Side-chain swaps in an antibody against a Streptomyces ATP-binding protein

The target, an ATP-binding protein from Streptomyces: MSSATAPHRVSAAPSLAVTLENTPEAAAVARDVAGDFLKGLGPPPDRDASDAVVLIVSELVTNAVRHTLTRTCTLSLAAAPGTVTVAVSDASPRPPCERNPDVRGEGGGFGWPMVRRLAVSTSVETSAQGKTVTAVVAREGRRSA

The starting antibody Fv: VH: QVQLQESGPGLVKPSETLSLTCTVSGFSVTSFSTHWVRQAPGKGLEWLGVIQYNGDTNYNTPFTSRLTISVDTSKNQFSLKLSSVTAADTAVYYCARLRAGEFDHWGQGTLVTVSS VL: EIVLTQSPDFQSVTPKEKVTITCRASQSILNNLHWYQQKPDQSPKLLIKHAILRVSGIPSRFSGSGSGTDFTLTINSLEAEDAATYYCQQNVEELVTFGQGTKLEIK

The predicted pose of the binder on its target:
């Protein structure tokens, strides 16, 4: 019997897009969604990488809630070989300049430097449809210490 | 622990106003929205509406002229008033907490019968 | 308004069978679709959130799949206590709608 070749599925990469209400609890809800998504991966990322994803989700959602006039934002999570991508977008139809960017740059003072240290890359896209902040995290994170 | 409890009269006469209260505990009404949902006997679930933490309301279209939802933040309570009721408004009425788009906690429900 | 249409309305089932319930949305709702179980004289109980995520404490025989407009709830080995009515629900654009329900009864 010839060896079986595993099915190749280009669109089989796990992903999830969820609309979140912009309430004071949005970041906590987002962390729970991210945790559930990561636990469902086969295999899940290591502990350090999972923690990094959850922290990044928390910071990106907190910034989205803080800097938007809309009632919702969208959390997107996508797994690929070697990475997990986190994206948070403002679903508002309003122009992206409704609020000033953080005066010290991307993501605002408290959490953005941490996001940039934990992610292998970050980006911000601004358009007439809103703003999307994206962070890519390695699935095998470095030791946190 | 999150808890929701509906209360109010179980019998309402036609053309009068149905009035219910939802008392919540284990969370602040400023942190999560609480919605009203009803279910006529033998029928499915029907969303009525919500008052958001900022005071904005969203009502299901058939009810926009008859429904009033209000909140008392000092009592952690929601109220529902449905005016000009008919027998078609006979249902079990629930309040439920919305979290990330899903209702994760529901009250026990209270049956309101509209009858002469 | 986003209409959710479930199928079937009713199904008579045998324990140990695999049961599939579908929900179709009238327009794309991404993964914003949730499944509930309701037994007689009880409040609805959340089973699956965001189309695919099983709620903690829900038996592993329950699973959800789909995105966009087509969603499926699966019970892989039906137990007698699973006889109930099942609802799908969405809340896109700050408006909530439910599917009409699917009643499962034991043969």
């Amino acid at each position: 019997m010839s060896s079986a070749t595993a099915p190749h599925r280009v669109s089989a990469a796990p992903s999830l897009a969820v609309t979140l209400e912009n309430t004071p609890e949005a970041a906590a809800v987002a962390r729970d969604v991210a945790g559930d998504f990561l636990k469902g991966l086969g295999p899940p990322p290591d502990r350090d990488a999972s923690d990094a994803v959850v922290l990044i989700v928390s910071e990106l959602v907190t910034n989205a809630v803080r800097h938007t006039l809309t009632r919702t934002c969208t959390l997107s999570l996508a797994a690929a070989p070697g990475t997990v991508t986190v994206a948070v977008s403002d679903a508002s139809p309003r122009p992206p300049c409704e609020r000033n960017p953080d005066v010290r740059g991307e993501g605002g003072g408290f959490g953005w430097p941490m996001v940039r240290r934990l992610a292998v890359s970050t980006s911000v896209e601004t358009s007439a449809q809103g703003k999307t902040v994206t962070a890519v995290v390695a699935r095998e994170g470095r030791r946190s210490a | 622990q999150v808890q929701l409890q509906e209360s109010g009269p179980g019998l309402v006469k036609p053309s009068e106003t149905l009035s219910l209260t939802c008392t919540v505990s284990g969370f602040s009404v400023t942190s999560f929205s609480t919605h009203w949902v009803r279910q006529a006997p033998g029928k499915g679930l029907e969303w009525l509406g919500v008052i958001q933490y900022n005071g904005d309301t969203n009502y299901n279209t058939p009810f926009t002229s008859r429904l009033t939802i209000s909140v008392d933040t000092s009592k952690n309570q929601f109220s529902l008033k449905l005016s000009s009721v008919t027998a078609a408004d006979t249902a079990v009425y629930y309040c439920a907490r919305l979290r990330a788009g899903e209702f994760d906690h529901w009250g026990q429900g209270t049956l309101v019968t509209v009858s002469s | 308004e986003i209409v959710l249409t479930q199928s079937p309305d009713f199904q008579s089932v045998t324990p140990k069978e695999k049961v599939t319930i579908t929900c179709r949305a009238s327009q794309s709702i991404l993964n914003n679709l949730h499944w509930y179980q309701q037994k007689p004289d009880q409040s609805p109980k959340l089973l699956i959130k965001h189309a695919i995520l099983r709620v903690s404490g829900i038996p592993s025989r329950f699973s959800g799949s789909g995105s966009g407009t087509d969603f499926t709830l699966t019970i892989n080995s039906l137990e007698a206590e699973d006889a109930a009515t099942y609802y799908c629900q969405q809340n896109v654009e700050e408006l909530v709608t439910f599917g009409q329900g699917t009643k499962l009864e034991i043969k």

The site ran along a target strand from Ser15 to Glu21, through a loop from Asn22 to Glu25, and onto a helix bearing Val29, Asp32, Val33, Asp36 and Phe37. It also included Arg71, in another loop, and nearby Thr74. Antibody residues carry the prefix H: or L: for the heavy or light chain, and target residues have none. Numbering is sequential along each chain and follows no antibody convention.

In the starting design, the light chain lay against the strand, CDR-H1 and CDR-H2 met the adjoining loop, and both chains formed salt bridges to the helix and to Arg71. All structures and binding outcomes described here were computed, not measured.

The L:K49R mutant showed poorer predicted binding than the starting design and was set aside. L:Lys49, a framework residue, formed a salt bridge with Asp36 on the helix, and arginine did the same. Elsewhere, however, H:Tyr53 lost its hydrogen bond to the Asn22 backbone and H:Asp56 stopped packing against Arg71. The broader charged group may have shifted how the antibody sat, even though the local charge pair survived.

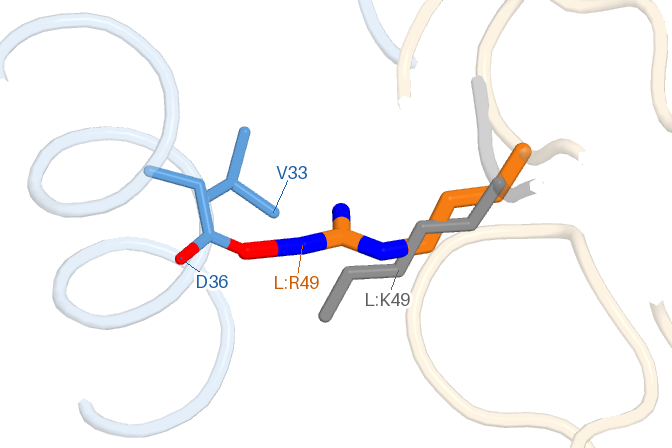
The L:K49R swap beside Val33 and Asp36, with the old side chain in gray, the new one in orange and target residues in blue. The close-ups each come from a single predicted structure, whose polar contacts are dashed; the text counts only contacts that most of the models share.

Applied to the starting design, H:S33N was predicted to favor binding, and this mutant became the best design so far. H:Ser33 in CDR-H1 only grazed Glu21, and asparagine only grazed Glu21 and Thr23. The benefit was probably indirect: the backbones of H:Ala100 and H:Gly101 gained hydrogen bonds to Glu21, and H:Tyr53 settled against Pro24, although H:Ser31 lost its backbone hydrogen bond to Thr23.

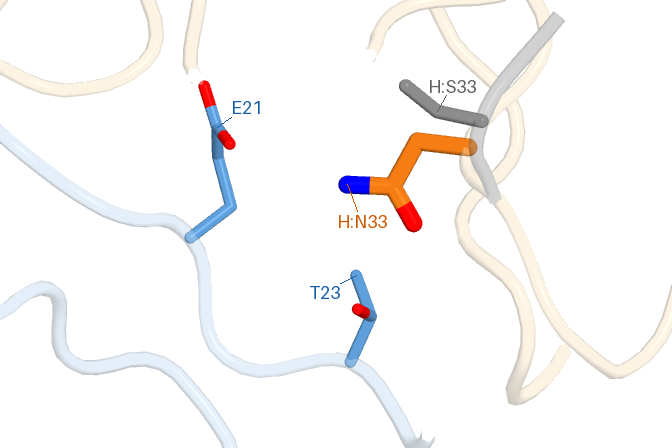
The H:S33N swap with target residues Glu21 and Thr23.

Engineered into the best design so far, L:N31H preserved modelled binding but was not carried forward. L:Asn31 in CDR-L1 rested against Leu16 and hydrogen-bonded to the Ala17 backbone, partly through its own main chain. Histidine, which can also donate and accept hydrogen bonds, reproduced all of these contacts.

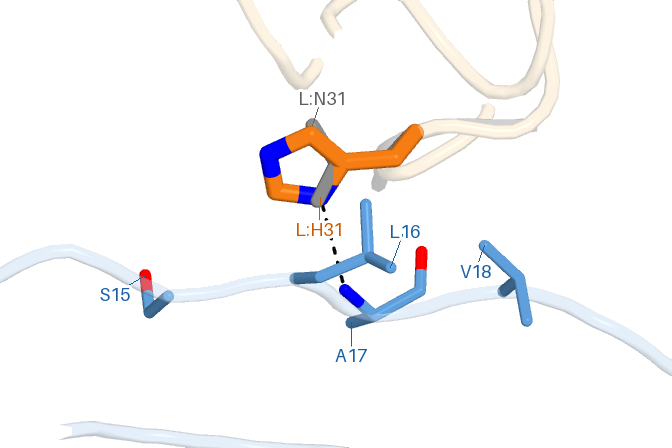
The L:N31H swap alongside Ser15, Leu16, Ala17 and Val18.

The H:G101A mutant showed much poorer predicted binding, so glycine stayed. H:Gly101 in CDR-H3 had bonded to Glu21 through its backbone. Alanine lost that bond and merely brushed Thr19, and neighboring H:Ala100 let go of Glu21 too, although H:Asn33 gained a hydrogen bond to it. Glycine permits close approaches and unusual backbone angles, so even an added methyl group may have disturbed the fit of this loop.

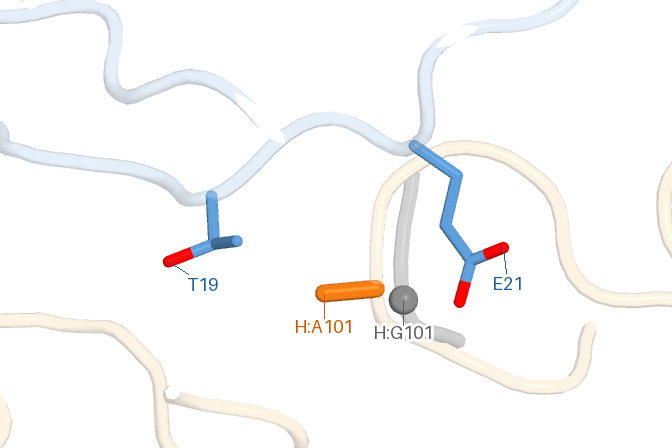
The H:G101A swap near Thr19 and Glu21.

Applied to the best design so far, L:N32Y strongly disfavored computed binding and was dropped. L:Asn32 in CDR-L1 lay against Val18 and Thr19 and hydrogen-bonded to both the backbone and side chain of Thr19. Tyrosine packed against Ala17 and Val18 without those bonds. H:Asn33 and H:His35 gained hydrogen bonds to Glu21, but the CDR-H3 backbone released it and L:Leu30 left Ala17. The ring was probably too large to replace a short amide fitted to the strand.

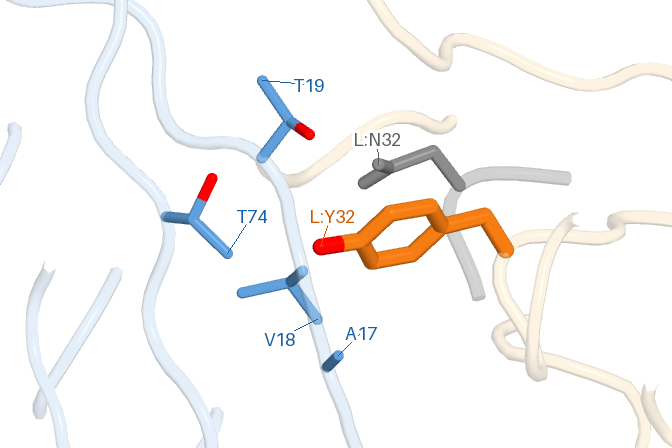
The L:N32Y swap with Ala17, Val18, Thr19 and Thr74.

Built into the best design so far, H:S31G was predicted to loosen binding and was not kept. H:Ser31 in CDR-H1 leaned on Glu25, whereas glycine only skimmed Thr23, Pro24 and Glu25. Glu21 gained a hydrogen bond from H:Asn33 but lost those from H:Ala100, H:Gly101 and L:Asn91. Removing the side chain may have cost both local packing and some of the loop's stiffness.

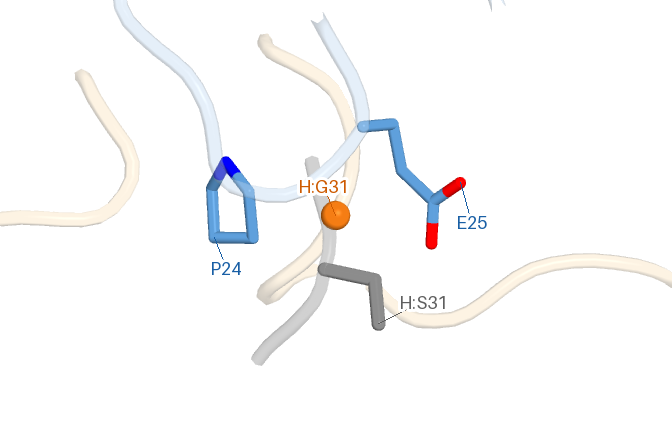
The H:S31G swap next to Pro24 and Glu25.

The L:L30F mutant showed far poorer modelled binding, and leucine was retained. L:Leu30 in CDR-L1 packed against Ala17, but phenylalanine found no lasting contact with the target, and the H:Gly101 backbone bond to Glu21 disappeared. Both side chains are hydrophobic, which suggests that shape mattered: a flat, rigid ring need not fit where a branched chain does.

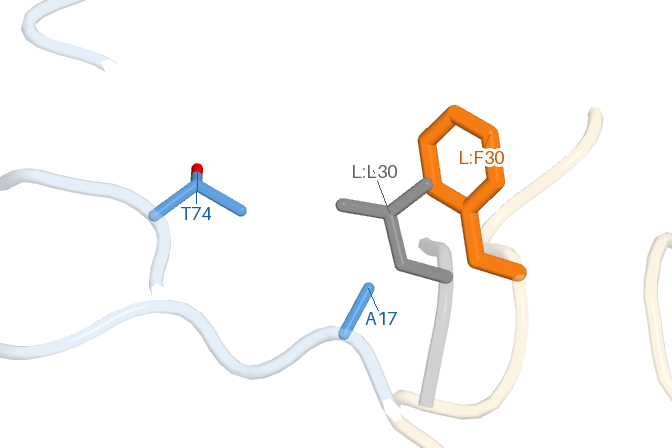
The L:L30F swap with Ala17 and Thr74.

Applied to the best design so far, L:N31Y heavily disfavored predicted binding and was discarded. Asparagine had held Leu16 and the Ala17 backbone, but the tyrosine mutant could not be placed reliably on the target, leaving no new contacts to interpret. Since histidine was tolerated here, the likelier difficulty was tyrosine's greater size, not the mere presence of a ring.

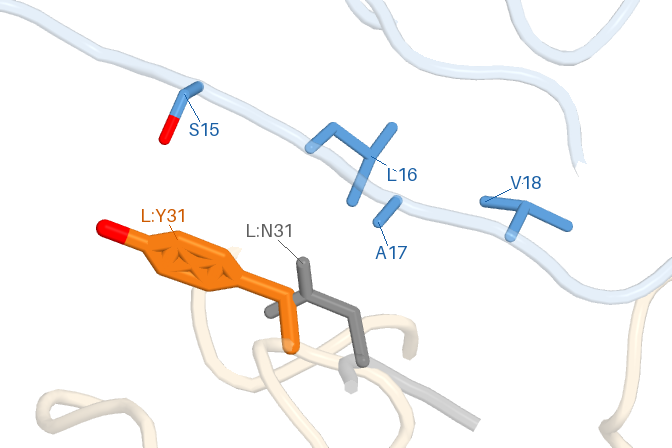
The L:N31Y swap alongside Ser15, Leu16, Ala17 and Val18.

Engineered into the best design so far, H:Q52F tightened predicted binding and was carried forward with H:S33N. H:Gln52 in CDR-H2 had made no consistent contact, whereas phenylalanine packed against Arg71. H:Ser31 also regained its backbone hydrogen bond to Thr23. Aromatic rings suit arginine because they can lie against its flat, positively charged end or its aliphatic stem, and such packing plausibly explains the gain.

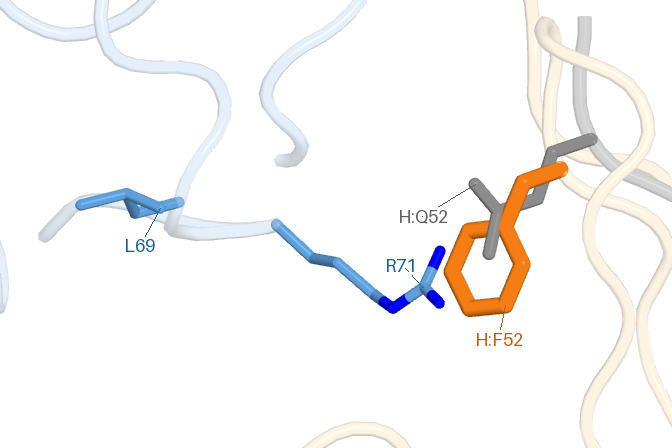
The H:Q52F swap near Leu69 and Arg71.

The H:L98S mutant showed better computed binding and became the best design so far. H:Leu98 in CDR-H3 had pressed against Glu21, offering a nonpolar surface to a charged residue. Serine gave it a hydrogen bond instead. H:Asn33 also bonded to Glu21, while H:Ala100 exchanged its backbone bond to that residue for packing against Leu20. A carboxylate at an interface needs polar partners to replace water, and the small hydroxyl side chain probably helped supply them.

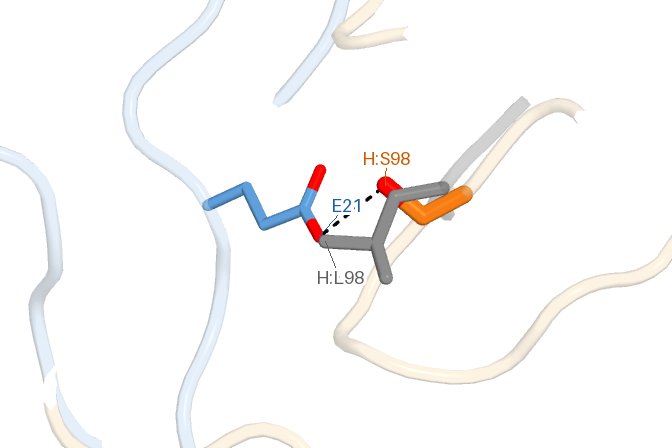
The H:L98S swap beside Glu21.

Applied to this new best design, L:H50T was predicted to disfavor binding, so histidine stayed. L:His50 in CDR-L2 packed against Val18, as did threonine. The losses lay elsewhere: H:Ala100 left Leu20, and H:Gly101 and L:Asn91 no longer bonded to Glu21. The local contact did not explain the result, though histidine may have helped support the neighboring loops.

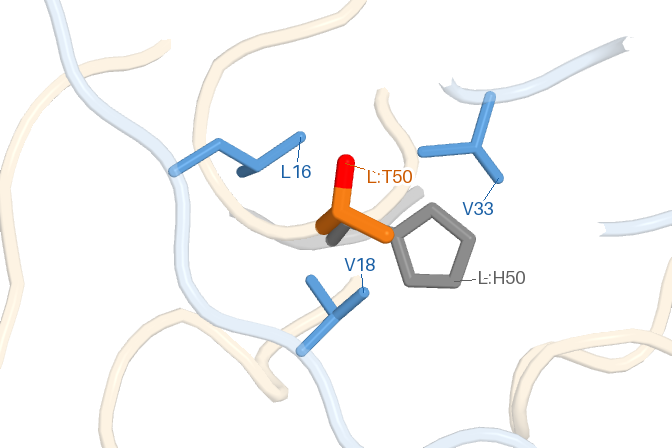
The L:H50T swap with Leu16, Val18 and Val33.

Introduced into the best design so far, L:L95Q preserved predicted binding and was not adopted. Neither leucine nor glutamine at this CDR-L3 position stayed in contact with the target, which fits the indifference to polarity. L:Asn91 lost its hydrogen bond to Glu21 without an evident penalty, suggesting that this particular bond was dispensable.

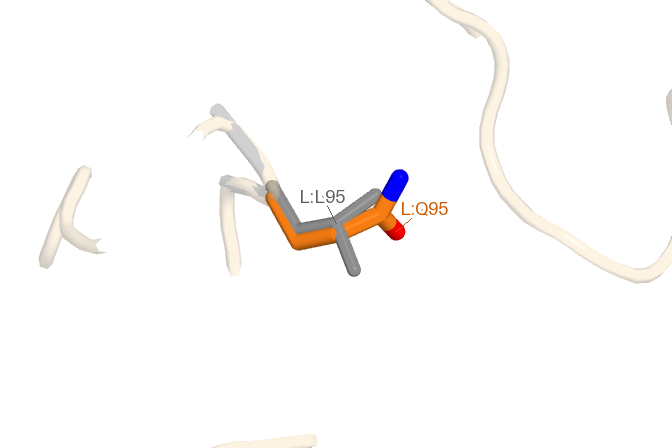
The L:L95Q swap, with no target residue near enough to be drawn.

The L:E94D mutant showed essentially unchanged modelled binding, and glutamate remained. L:Glu94 in CDR-L3 both packed against Arg71 and formed a salt bridge with it. Aspartate, shorter by a methylene group, gave up the packing but kept the bridge. The negative charge therefore seemed to matter more than the length of the side chain carrying it.

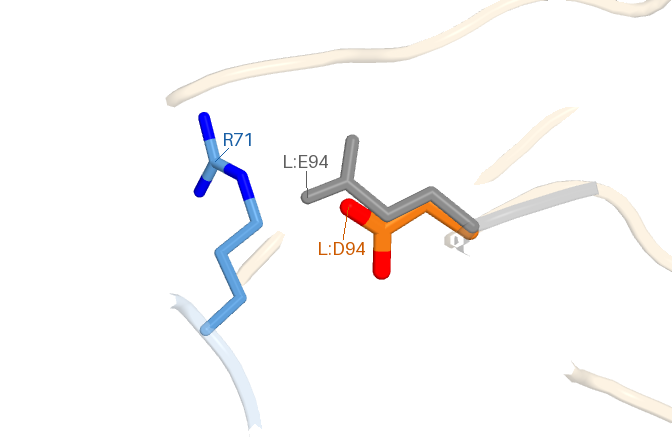
The L:E94D swap beside Arg71.

Applied to the best design so far, H:F52Y was predicted to be binding-neutral, so phenylalanine stayed. Both rings packed against Arg71, and the tyrosine hydroxyl added no new contact. Taken with the poorer showing of glutamine, this pointed to the aromatic ring as the useful feature at this CDR-H2 position.

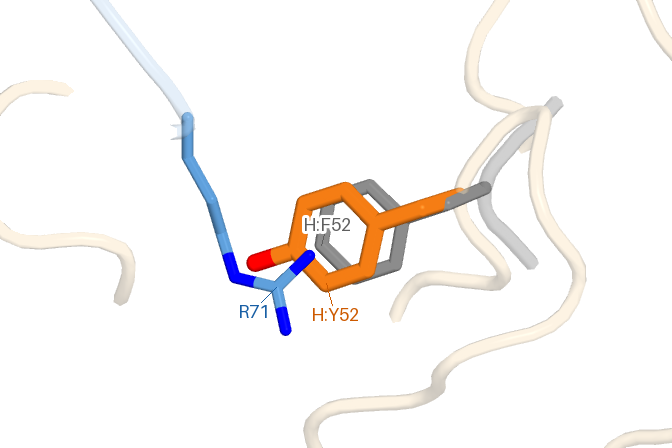
The H:F52Y swap next to Arg71.

Engineered into the best design so far, L:L53F preserved computed binding but was not taken up. L:Leu53 in CDR-L2 spanned strand and helix by touching Leu16 and Asp36. Phenylalanine kept those contacts and reached Phe37, while L:Ile52 came away from Leu16 and H:Ala100 from Leu20. The added packing may simply have been offset by what was lost.

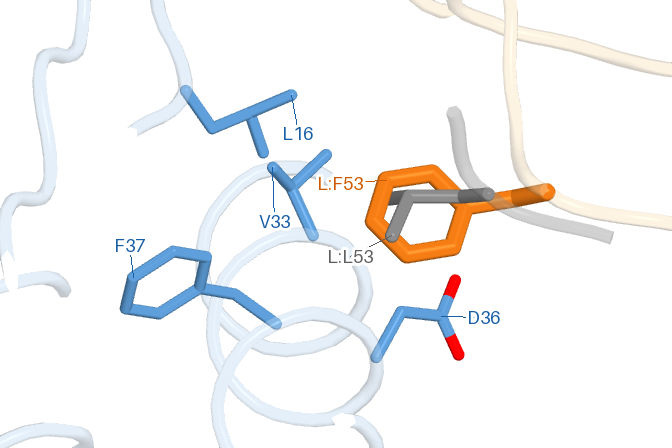
The L:L53F swap among Leu16, Val33, Asp36 and Phe37.

The H:S98Y mutant showed much poorer predicted binding, and serine was kept. Tyrosine still hydrogen-bonded to Glu21 and packed against it as well. However, the backbone bonds from H:Gly101 to Glu21 and from H:Ser31 to Thr23 were lost, along with the contact between H:Ala100 and Leu20. Serine had now outperformed both leucine and tyrosine, suggesting that a hydroxyl helped here only on a side chain small enough to avoid crowding CDR-H3.

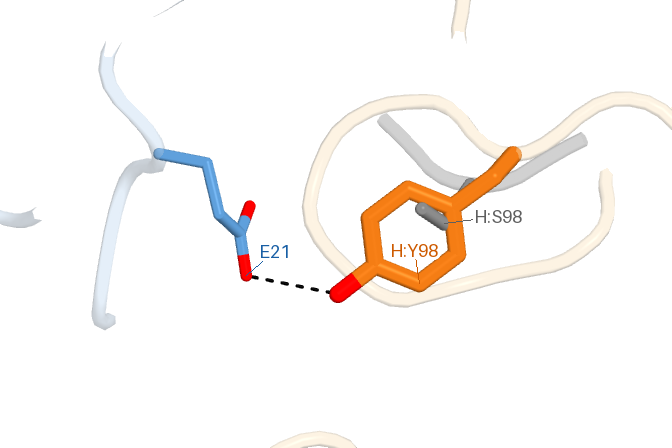
The H:S98Y swap beside Glu21.

The best design overall combined H:S33N, H:Q52F and H:L98S with an unchanged light chain. It was predicted to bind far better than the starting design, and its interface was modelled with confidence.

Its sequences: VH: QVQLQESGPGLVKPSETLSLTCTVSGFSVTSFNTHWVRQAPGKGLEWLGVIFYNGDTNYNTPFTSRLTISVDTSKNQFSLKLSSVTAADTAVYYCARSRAGEFDHWGQGTLVTVSS VL: EIVLTQSPDFQSVTPKEKVTITCRASQSILNNLHWYQQKPDQSPKLLIKHAILRVSGIPSRFSGSGSGTDFTLTINSLEAEDAATYYCQQNVEELVTFGQGTKLEIK

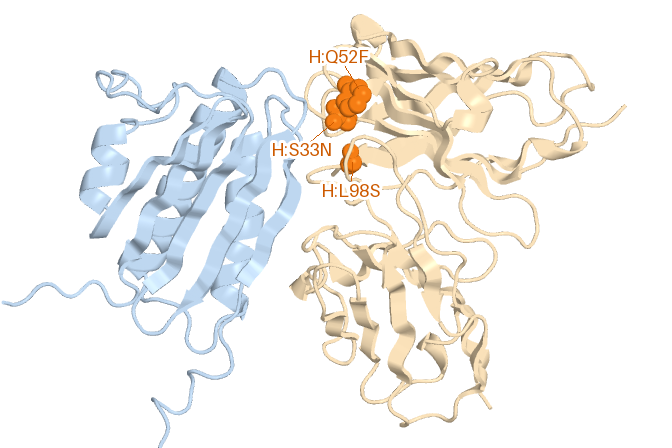
The whole final complex, with the target in pale blue, the antibody in pale orange and the side chains changed by H:S33N, H:Q52F and H:L98S as orange spheres.

For a binder to this target, the predictions favor compact polar groups around Glu21: asparagine at H:33, serine at H:98 and a glycine at H:101 that can offer its backbone. Along the strand, they favor leucine at L:30 against Ala17, asparagine or histidine at L:31 for the Ala17 backbone, asparagine at L:32 for Thr19, and histidine over threonine at L:50 beside Val18.

At Arg71, the favored arrangement is an aromatic ring at H:52, either phenylalanine or tyrosine, together with acidic partners at H:56 and L:94, where the latter can be glutamate or aspartate. The helix is met by positive charges, with H:Arg99 at Asp32 and lysine preferred to arginine at L:49 for Asp36, while L:53 accepts leucine or phenylalanine. H:Ser31, H:Phe32 and H:Tyr53 cover the loop from Thr23 to Glu25. The roles of H:Phe32, H:Tyr53, H:Asp56 and H:Arg99 rest on modelled contacts alone, since none was swapped.

The predictions argue against glycine at H:31 and, most strongly, against added bulk along the strand and around Glu21: phenylalanine at L:30, tyrosine at L:31, L:32 or H:98, and even alanine at H:101.